# Reading the interface between a minibinder and an NTF2 family protein

The starting design is a 63-residue minibinder that lays its strands and loops against a nuclear transport factor 2 (NTF2) family protein from Microbacteriaceae.

Target sequence, possibly one domain of the protein: MLPLEKRIAHIEDQLAIYQIISGYGPSADSGSTQSTVDQWSEDGAYVVDGVGEFRGHAALESLFEGELHQGYIHQGSAHVNSLPHVVLDGDRAIATNYQHLYIWEGAGARVVRSVATRWEFERRENGWKVVVRANALLDGREAGRTLLGRASEVSPTPAR

Starting binder: SEEEIKELLEEAKKEIKENPELADMMFPLESSSGTYAVAYSPRTGKVSLYTNRGQYLAKEPFN

Modelled complex:
Amino acid sequence: MLPLEKRIAHIEDQLAIYQIISGYGPSADSGSTQSTVDQWSEDGAYVVDGVGEFRGHAALESLFEGELHQGYIHQGSAHVNSLPHVVLDGDRAIATNYQHLYIWEGAGARVVRSVATRWEFERRENGWKVVVRANALLDGREAGRTLLGRASEVSPTPAR
Amino acid sequence: SEEEIKELLEEAKKEIKENPELADMMFPLESSSGTYAVAYSPRTGKVSLYTNRGQYLAKEPFN
């Protein structure tokens, strides 16, 4: 059994990661671009399977201020994140969850897409930061299932 | 260059016209100068162009 202080720190780390992931939707959907981007480290990336990698705060700001995202939120959007599966290892963490995008479409909100999401975190000077967030559509192709399957790995650090 | 970006945007619009399912999403565009990411929003009517490393390049109306 670890000392009490280390057990409490572990719980605090778990909760901090939950807060980041659960806070993404509200910050993105409210158009709070700086708050959204500040979840990432300065060198952090948003990786869209099969499309590209948006690395660094400038690229992330362009994404969240872009026509696609702005179109969603002004029509009425909810980026809903499921409770993540989190594996902590010291100053690193891996989280896996689902994200569903709801968009208002006249008579009600509809799910426009569901993605598998993998979050890689590092503890930095000012708290936990997202270093990589990778998304893959859950559209029946393998990429989504492959990304979800990585949550079954025992180590948050990629194998050498 | 501005001329290469204009050509890429025209190619992107052609791809969207030929493949309407690309609306409201981000998709890759392959060209002789490299791979790019394109986003078309039917809600705002704009097409946006990025490098595949996320560098914003340009946007313009679809029509």

Structures and outcomes here are computed rather than measured, with each effect judged by comparing predicted interfaces.

Along the target's strands, binder M26 and Y50 rest on target F54, while binder N52 and G54 form backbone hydrogen bonds with target E53. Along a target helix, binder A39 covers target L68, and binder T44, K46 and K59 gather around target E67. Each trial edits the parent sequence, meaning the best binder so far.

## Trial 1

Problem: Binder M25, in strand 1, grazes target L68, and S48, in strand 3, grazes target E67. What do M25Q and S48T do?

Solution: The variant ranks higher and becomes the parent sequence. Both new side chains remain peripheral, but binder M26 shifts from target V51 to L63, and binder P28 takes up V51. The benefit may come from this resettling of strand 1.

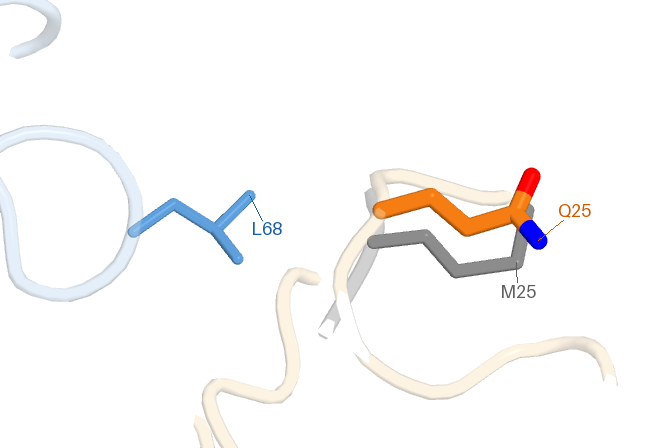
M25Q beside target L68, with the old side chain gray, the new one orange and target residues blue. Each close-up shows one of several predicted models, with close polar atoms joined by dashes; the text counts only contacts that most of the models share.

## Trial 2

Problem: Binder D24 makes backbone hydrogen bonds to target Y72 and R113. A37 brushes target V51, A39 covers target L68, and Y50 meets target F54. How do D24N, A37L, A39G and Y50W fare?

Solution: They bring a large predicted loss. L37 gains packing and W50 hydrogen-bonds to target S62, but G39 leaves target L68 and N24 loses target R113. Removing alanine's methyl group may both uncover the leucine and loosen strand 2, outweighing the additions.

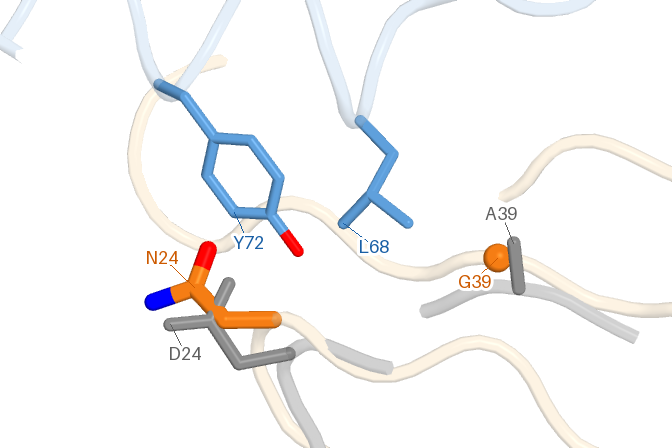
D24N and A39G with target L68 and Y72.

## Trial 3

Problem: Binder A39 sits on target L68, loop residue R43 lies along target G71, Y72 and Q75, and K59, in strand 4, forms a salt bridge with target E67. What follows from A39R, R43I and K59S?

Solution: The calculation strongly disfavors them and cannot place the binder reliably. Crowding a charged arginine against leucine and deleting a salt bridge are both plausible causes.

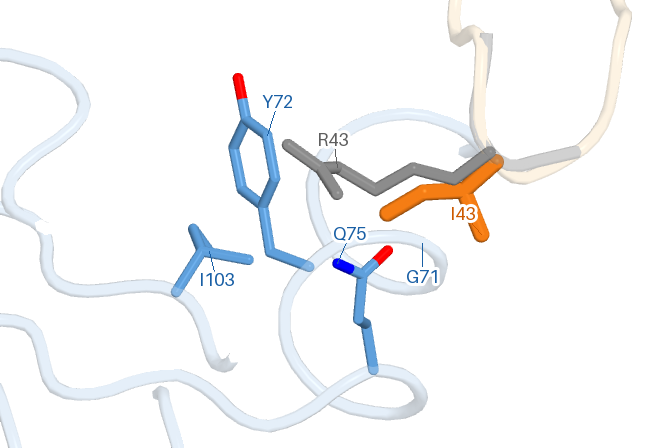
R43I, laid onto the parent's pose, with target G71, Y72, Q75 and I103.

## Trial 4

Problem: Binder P28 rests on target V51, while the binder's loop residue R53 skims target E53, F54 and R55. Do P28L and R53E help or hurt?

Solution: The variant ranks far lower, with no dependable binding arrangement. Proline's rigidity may shape strand 1, and the new glutamate could repel target E53.

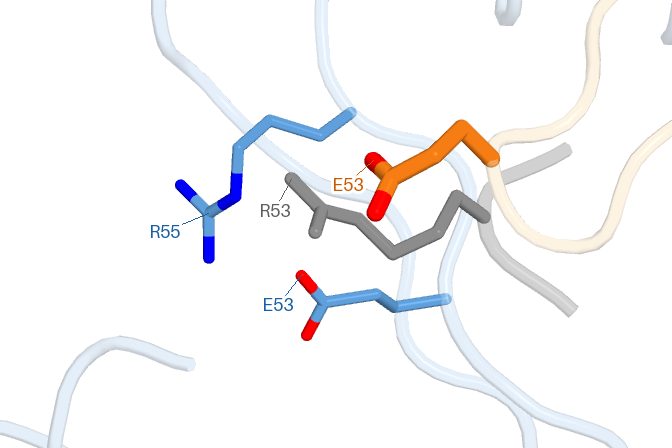
Binder edit R53E near target E53 and R55.

## Trial 5

Problem: Binder A39 touches target L68, R43 hydrogen-bonds to target Q75, and the terminal F62 and N63 have no lasting partners. What about A39M, R43F, F62L and N63D?

Solution: This design is predicted to bind much more weakly. M39 and F43 both contact target L68, but the bond to Q75 disappears and binder K46 leaves target E67. Extra bulk over the helix may displace neighboring contacts.

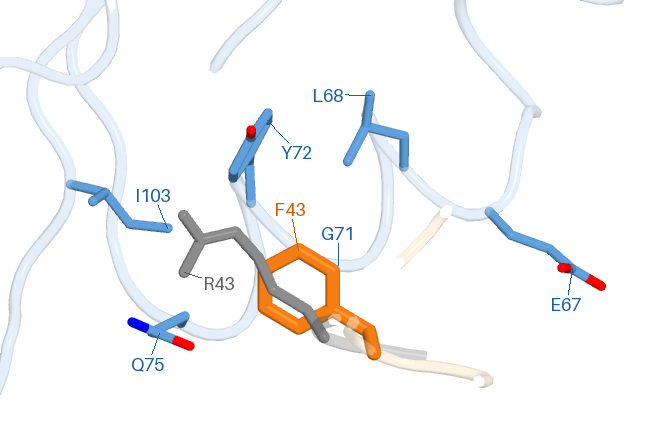
R43F among target L68, G71, Y72 and Q75.

## Trial 6

Problem: In strand 1, binder Q25 lightly touches target L68 and Y72, and P28 lies against target V51. Where do Q25N and P28W lead?

Solution: To a steep predicted loss, with the binder's placement uncertain. Tryptophan may be too large for the proline's site, though Q25N could contribute.

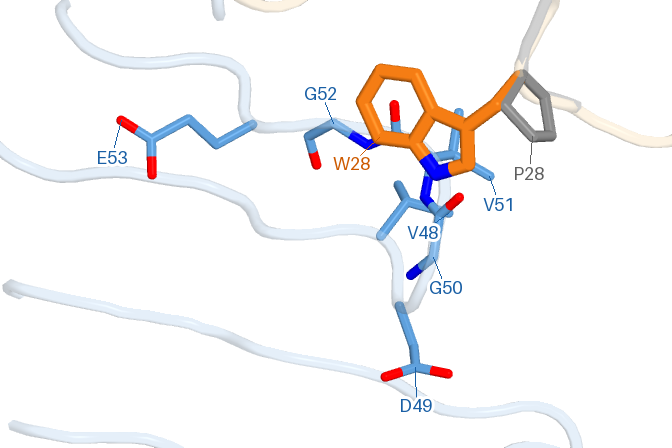
P28W, overlaid on the parent's pose, beside target V48 through E53.

## Trial 7

Problem: Binder F27 and Y40 graze target V51 and L68 respectively, R43 lies on the target helix, and N52 pairs with the backbone of target E53. How do F27M, Y40Q, R43F and N52M rank?

Solution: Far lower, and no trustworthy complex emerges to show why. One possibility is that Y40 supports the binder's own fold despite its scant target contact.

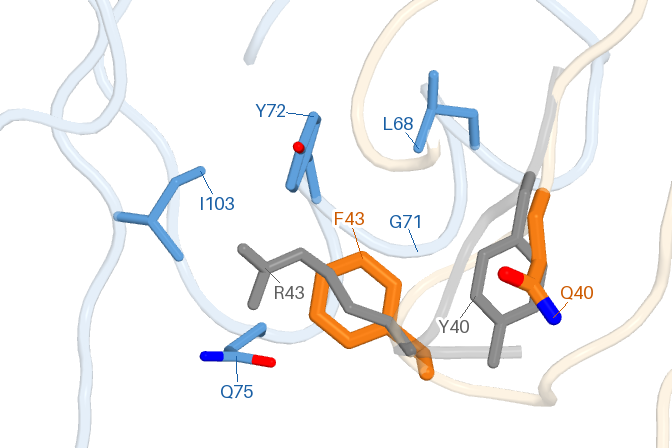
R43F and Y40Q with target L68, G71, Y72 and Q75.

## Trial 8

Problem: Binder M26 contacts target F54 and L63, P28 target V51, and Y50 target F54. What happens with M26S, P28M and Y50W?

Solution: The set is heavily disfavored by the calculation, leaving the docking unresolved. All three edits alter one hydrophobic patch, which a small, polar serine probably covers poorly.

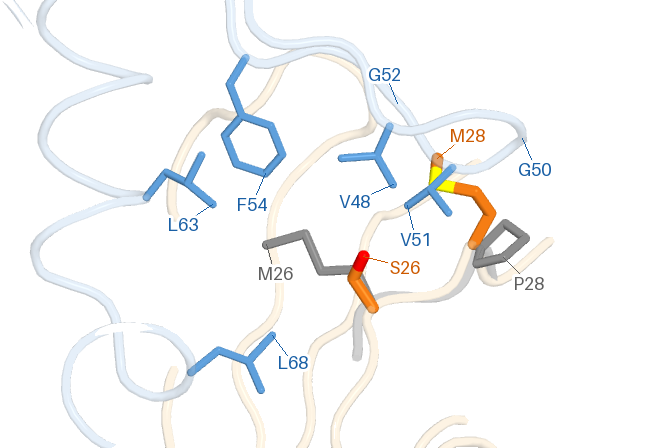
M26S and P28M, placed on the parent's pose, with target V51, F54 and L63.

## Trial 9

Problem: Binder P28 leans on target V51, A37 just reaches it, and A39 meets target L68. What is the effect of P28E, A37S and A39G?

Solution: Predicted binding is much weaker, with no settled geometry. Each edit adds polarity or removes carbon beside a nonpolar target residue, a likely mismatch.

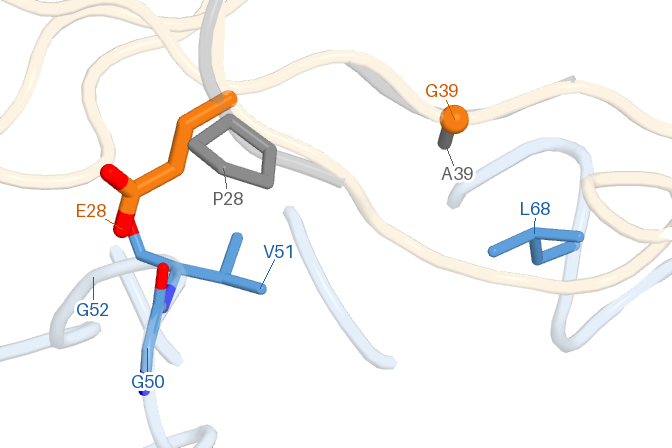
P28E and A39G, laid onto the parent's pose, with target G50, V51, G52 and L68.

## Trial 10

Problem: Binder D24 bonds to target Y72 and R113, G54 to the backbone of target E53, and K59 to target E67. How does the design respond to D24M, G54V and K59D?

Solution: It ranks much lower and cannot be positioned with confidence. Aspartate would face the negative charge of target E67, and valine may distort a loop shaped around glycine.

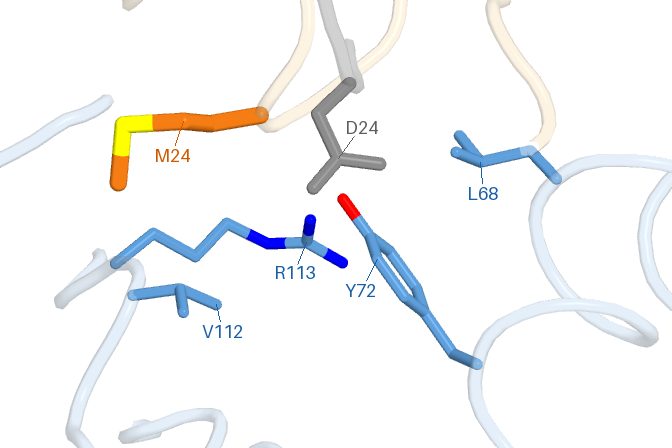
D24M with target L68, Y72, V112 and R113.

## Trial 11

Problem: Binder F27 skims target V51, T48 skims target E67, and N52 bonds backbone to backbone with target E53. What do F27A, T48E and N52R bring?

Solution: A predicted gain, so all three join the parent sequence. E48 lies against target G66 and E67 and hydrogen-bonds to the latter's backbone, which may outweigh the nearby like charge. R52 keeps the backbone pairing, which needs no particular side-chain group, and A27 stays marginal. Individual contributions are not separated.

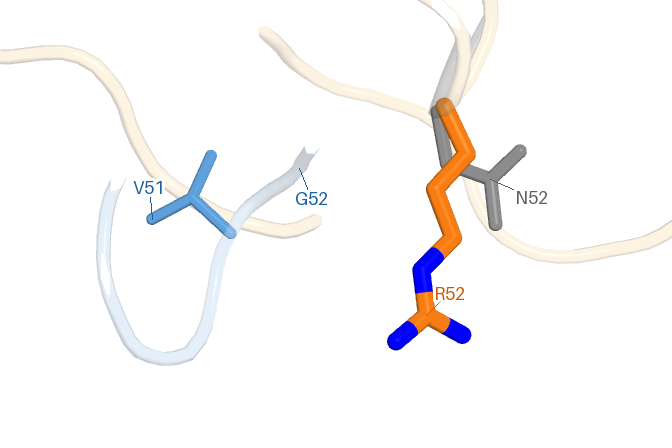
N52R near target V51 and G52.

## Trial 12

Problem: In the binder's loops, T44 hydrogen-bonds to target E67, and G54 now only brushes target E53, F54 and A59. What comes of T44N and G54A?

Solution: The calculation sharply disfavors the pair and finds no convincing placement. Glycine allows backbone angles that strain even alanine, which may matter here; asparagine might also miss threonine's hydrogen bond.

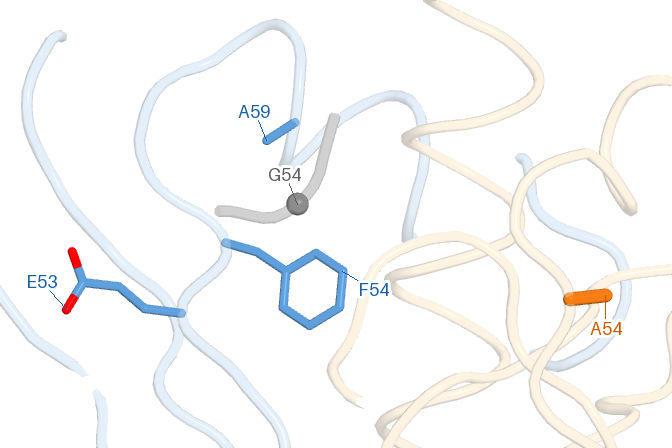
G54A, overlaid on the parent's pose, with target E53, F54 and A59.

## Trial 13

Problem: Binder S1 has no stable target contact, M26 covers target V51 and F54, A27 grazes target V51, and R43 spans target G71, Y72 and Q75. How do S1G, M26I, A27F and R43A compare?

Solution: The variant is predicted to bind more tightly and becomes the parent sequence. I26 keeps methionine's partners, A43 touches only target G71, and binder D24 gains packing on target Y72 and a salt bridge with target R110, despite nearing target E105. Isoleucine's preference for strands may help, as may a smaller residue at 43 letting the binder resettle.

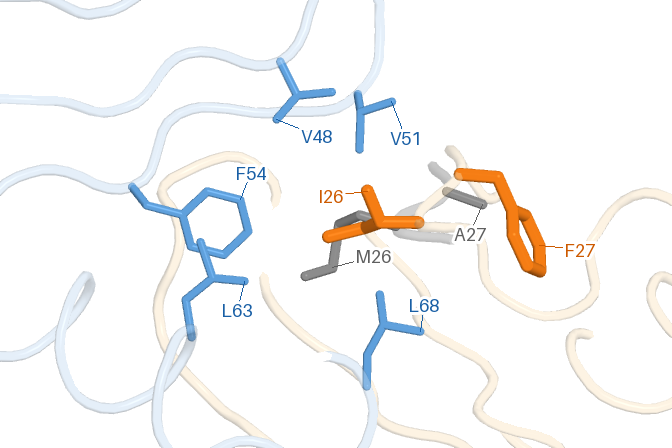
M26I and A27F with target V48, V51, F54, L63 and L68.

## Trial 14

Problem: Binder E3, in helix 1, has no regular target partner, D24 engages target Y72 and R110, and R52 pairs with target E53. What do E3K, D24P and R52N change?

Solution: The result is a large predicted loss. P24 retains target Y72 and N52 keeps the backbone pairing, but the salt bridge to target R110 is gone. That is the likeliest visible cause, although the other edits may share responsibility.

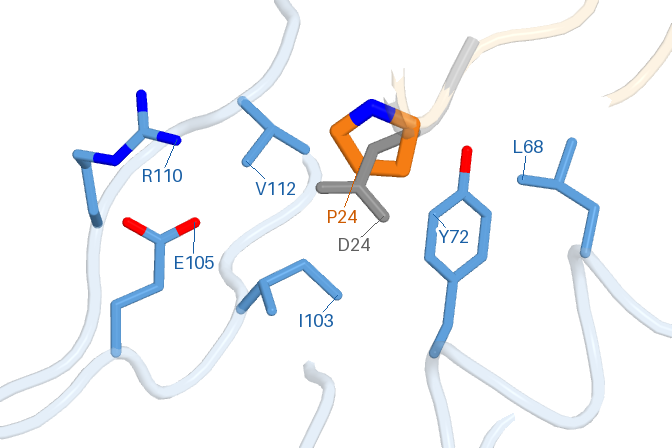
D24P with target Y72, E105, R110 and V112.

## Trial 15

Problem: Binder S41 contacts target L68 and K46 contacts target E67, while F27 and R53 only skim the target's strands. How do F27Y, S41G, K46Y and R53S fare?

Solution: They rank far below the parent sequence, and the binding geometry is unclear. Glycine may loosen strand 2, while tyrosine removes a positive charge beside target E67.

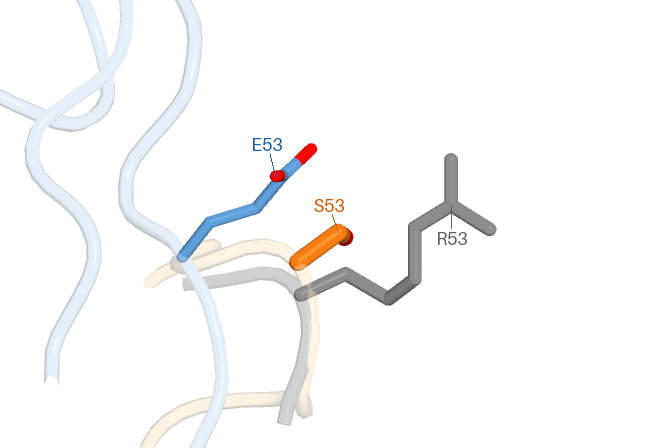
Binder edit R53S beside target E53.

## Trial 16

Problem: Binder G54 pairs with the backbone of target E53, and K59 with the charge of target E67. What results from G54V and K59Y?

Solution: Much weaker binding is predicted, without a credible docked structure. Loop strain and a missing salt bridge would fit the earlier losses involving these positions.

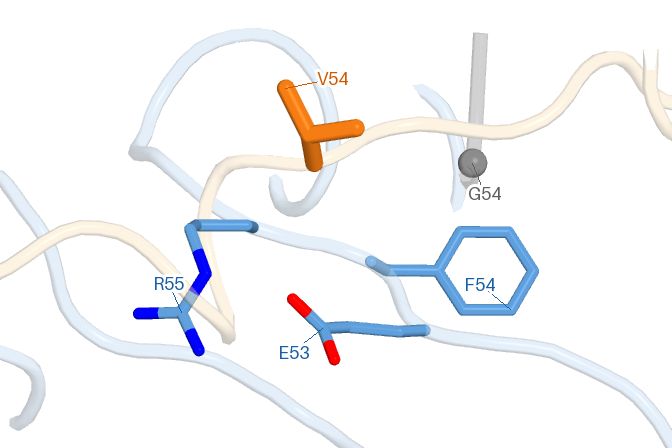
G54V, laid onto the parent's pose, with target E53, F54 and R55.

## What the target wants

The best design overall comes from trial 13. It ranks far higher than the start, has a confidently predicted interface, and carries the net edits S1G, M25Q, M26I, R43A, S48E and N52R.

Final binder: GEEEIKELLEEAKKEIKENPELADQIFPLESSSGTYAVAYSPATGKVELYTRRGQYLAKEPFN

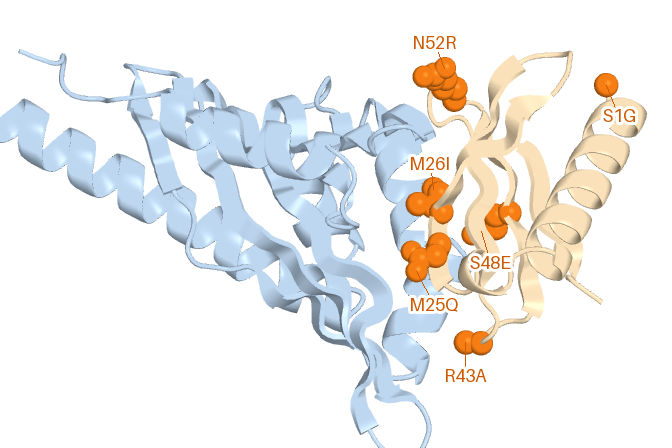
The final complex, target pale blue and binder pale orange, with side chains that differ from the start as orange spheres.

Because edits always come in groups, each positional preference is an inference. Over target V51 and F54, the predictions favor nonpolar cover from the binder: isoleucine or methionine at 26, proline at 28 and tyrosine's ring at 50. Beside target E53, they favor backbone pairing through binder positions 52 and 54, with glycine at 54.

Against the target helix, the favored binder has small residues, A39 and S41, over target L68, and alanine suffices at 43. Target E67 suits a polar surround: a hydrogen bond from binder T44, positive charge from K46 and K59, and E48 reaching its backbone. Binder D24 supplies an acid for target R110.

The predictions disfavor every tested combination that replaces binder D24, P28, A39, Y50, G54 or K59. They argue against bulk at 39 or 54, glycine within strand 2, and polar side chains on the hydrophobic patch. Extra contacts alone do not ensure a predicted gain when established ones are given up.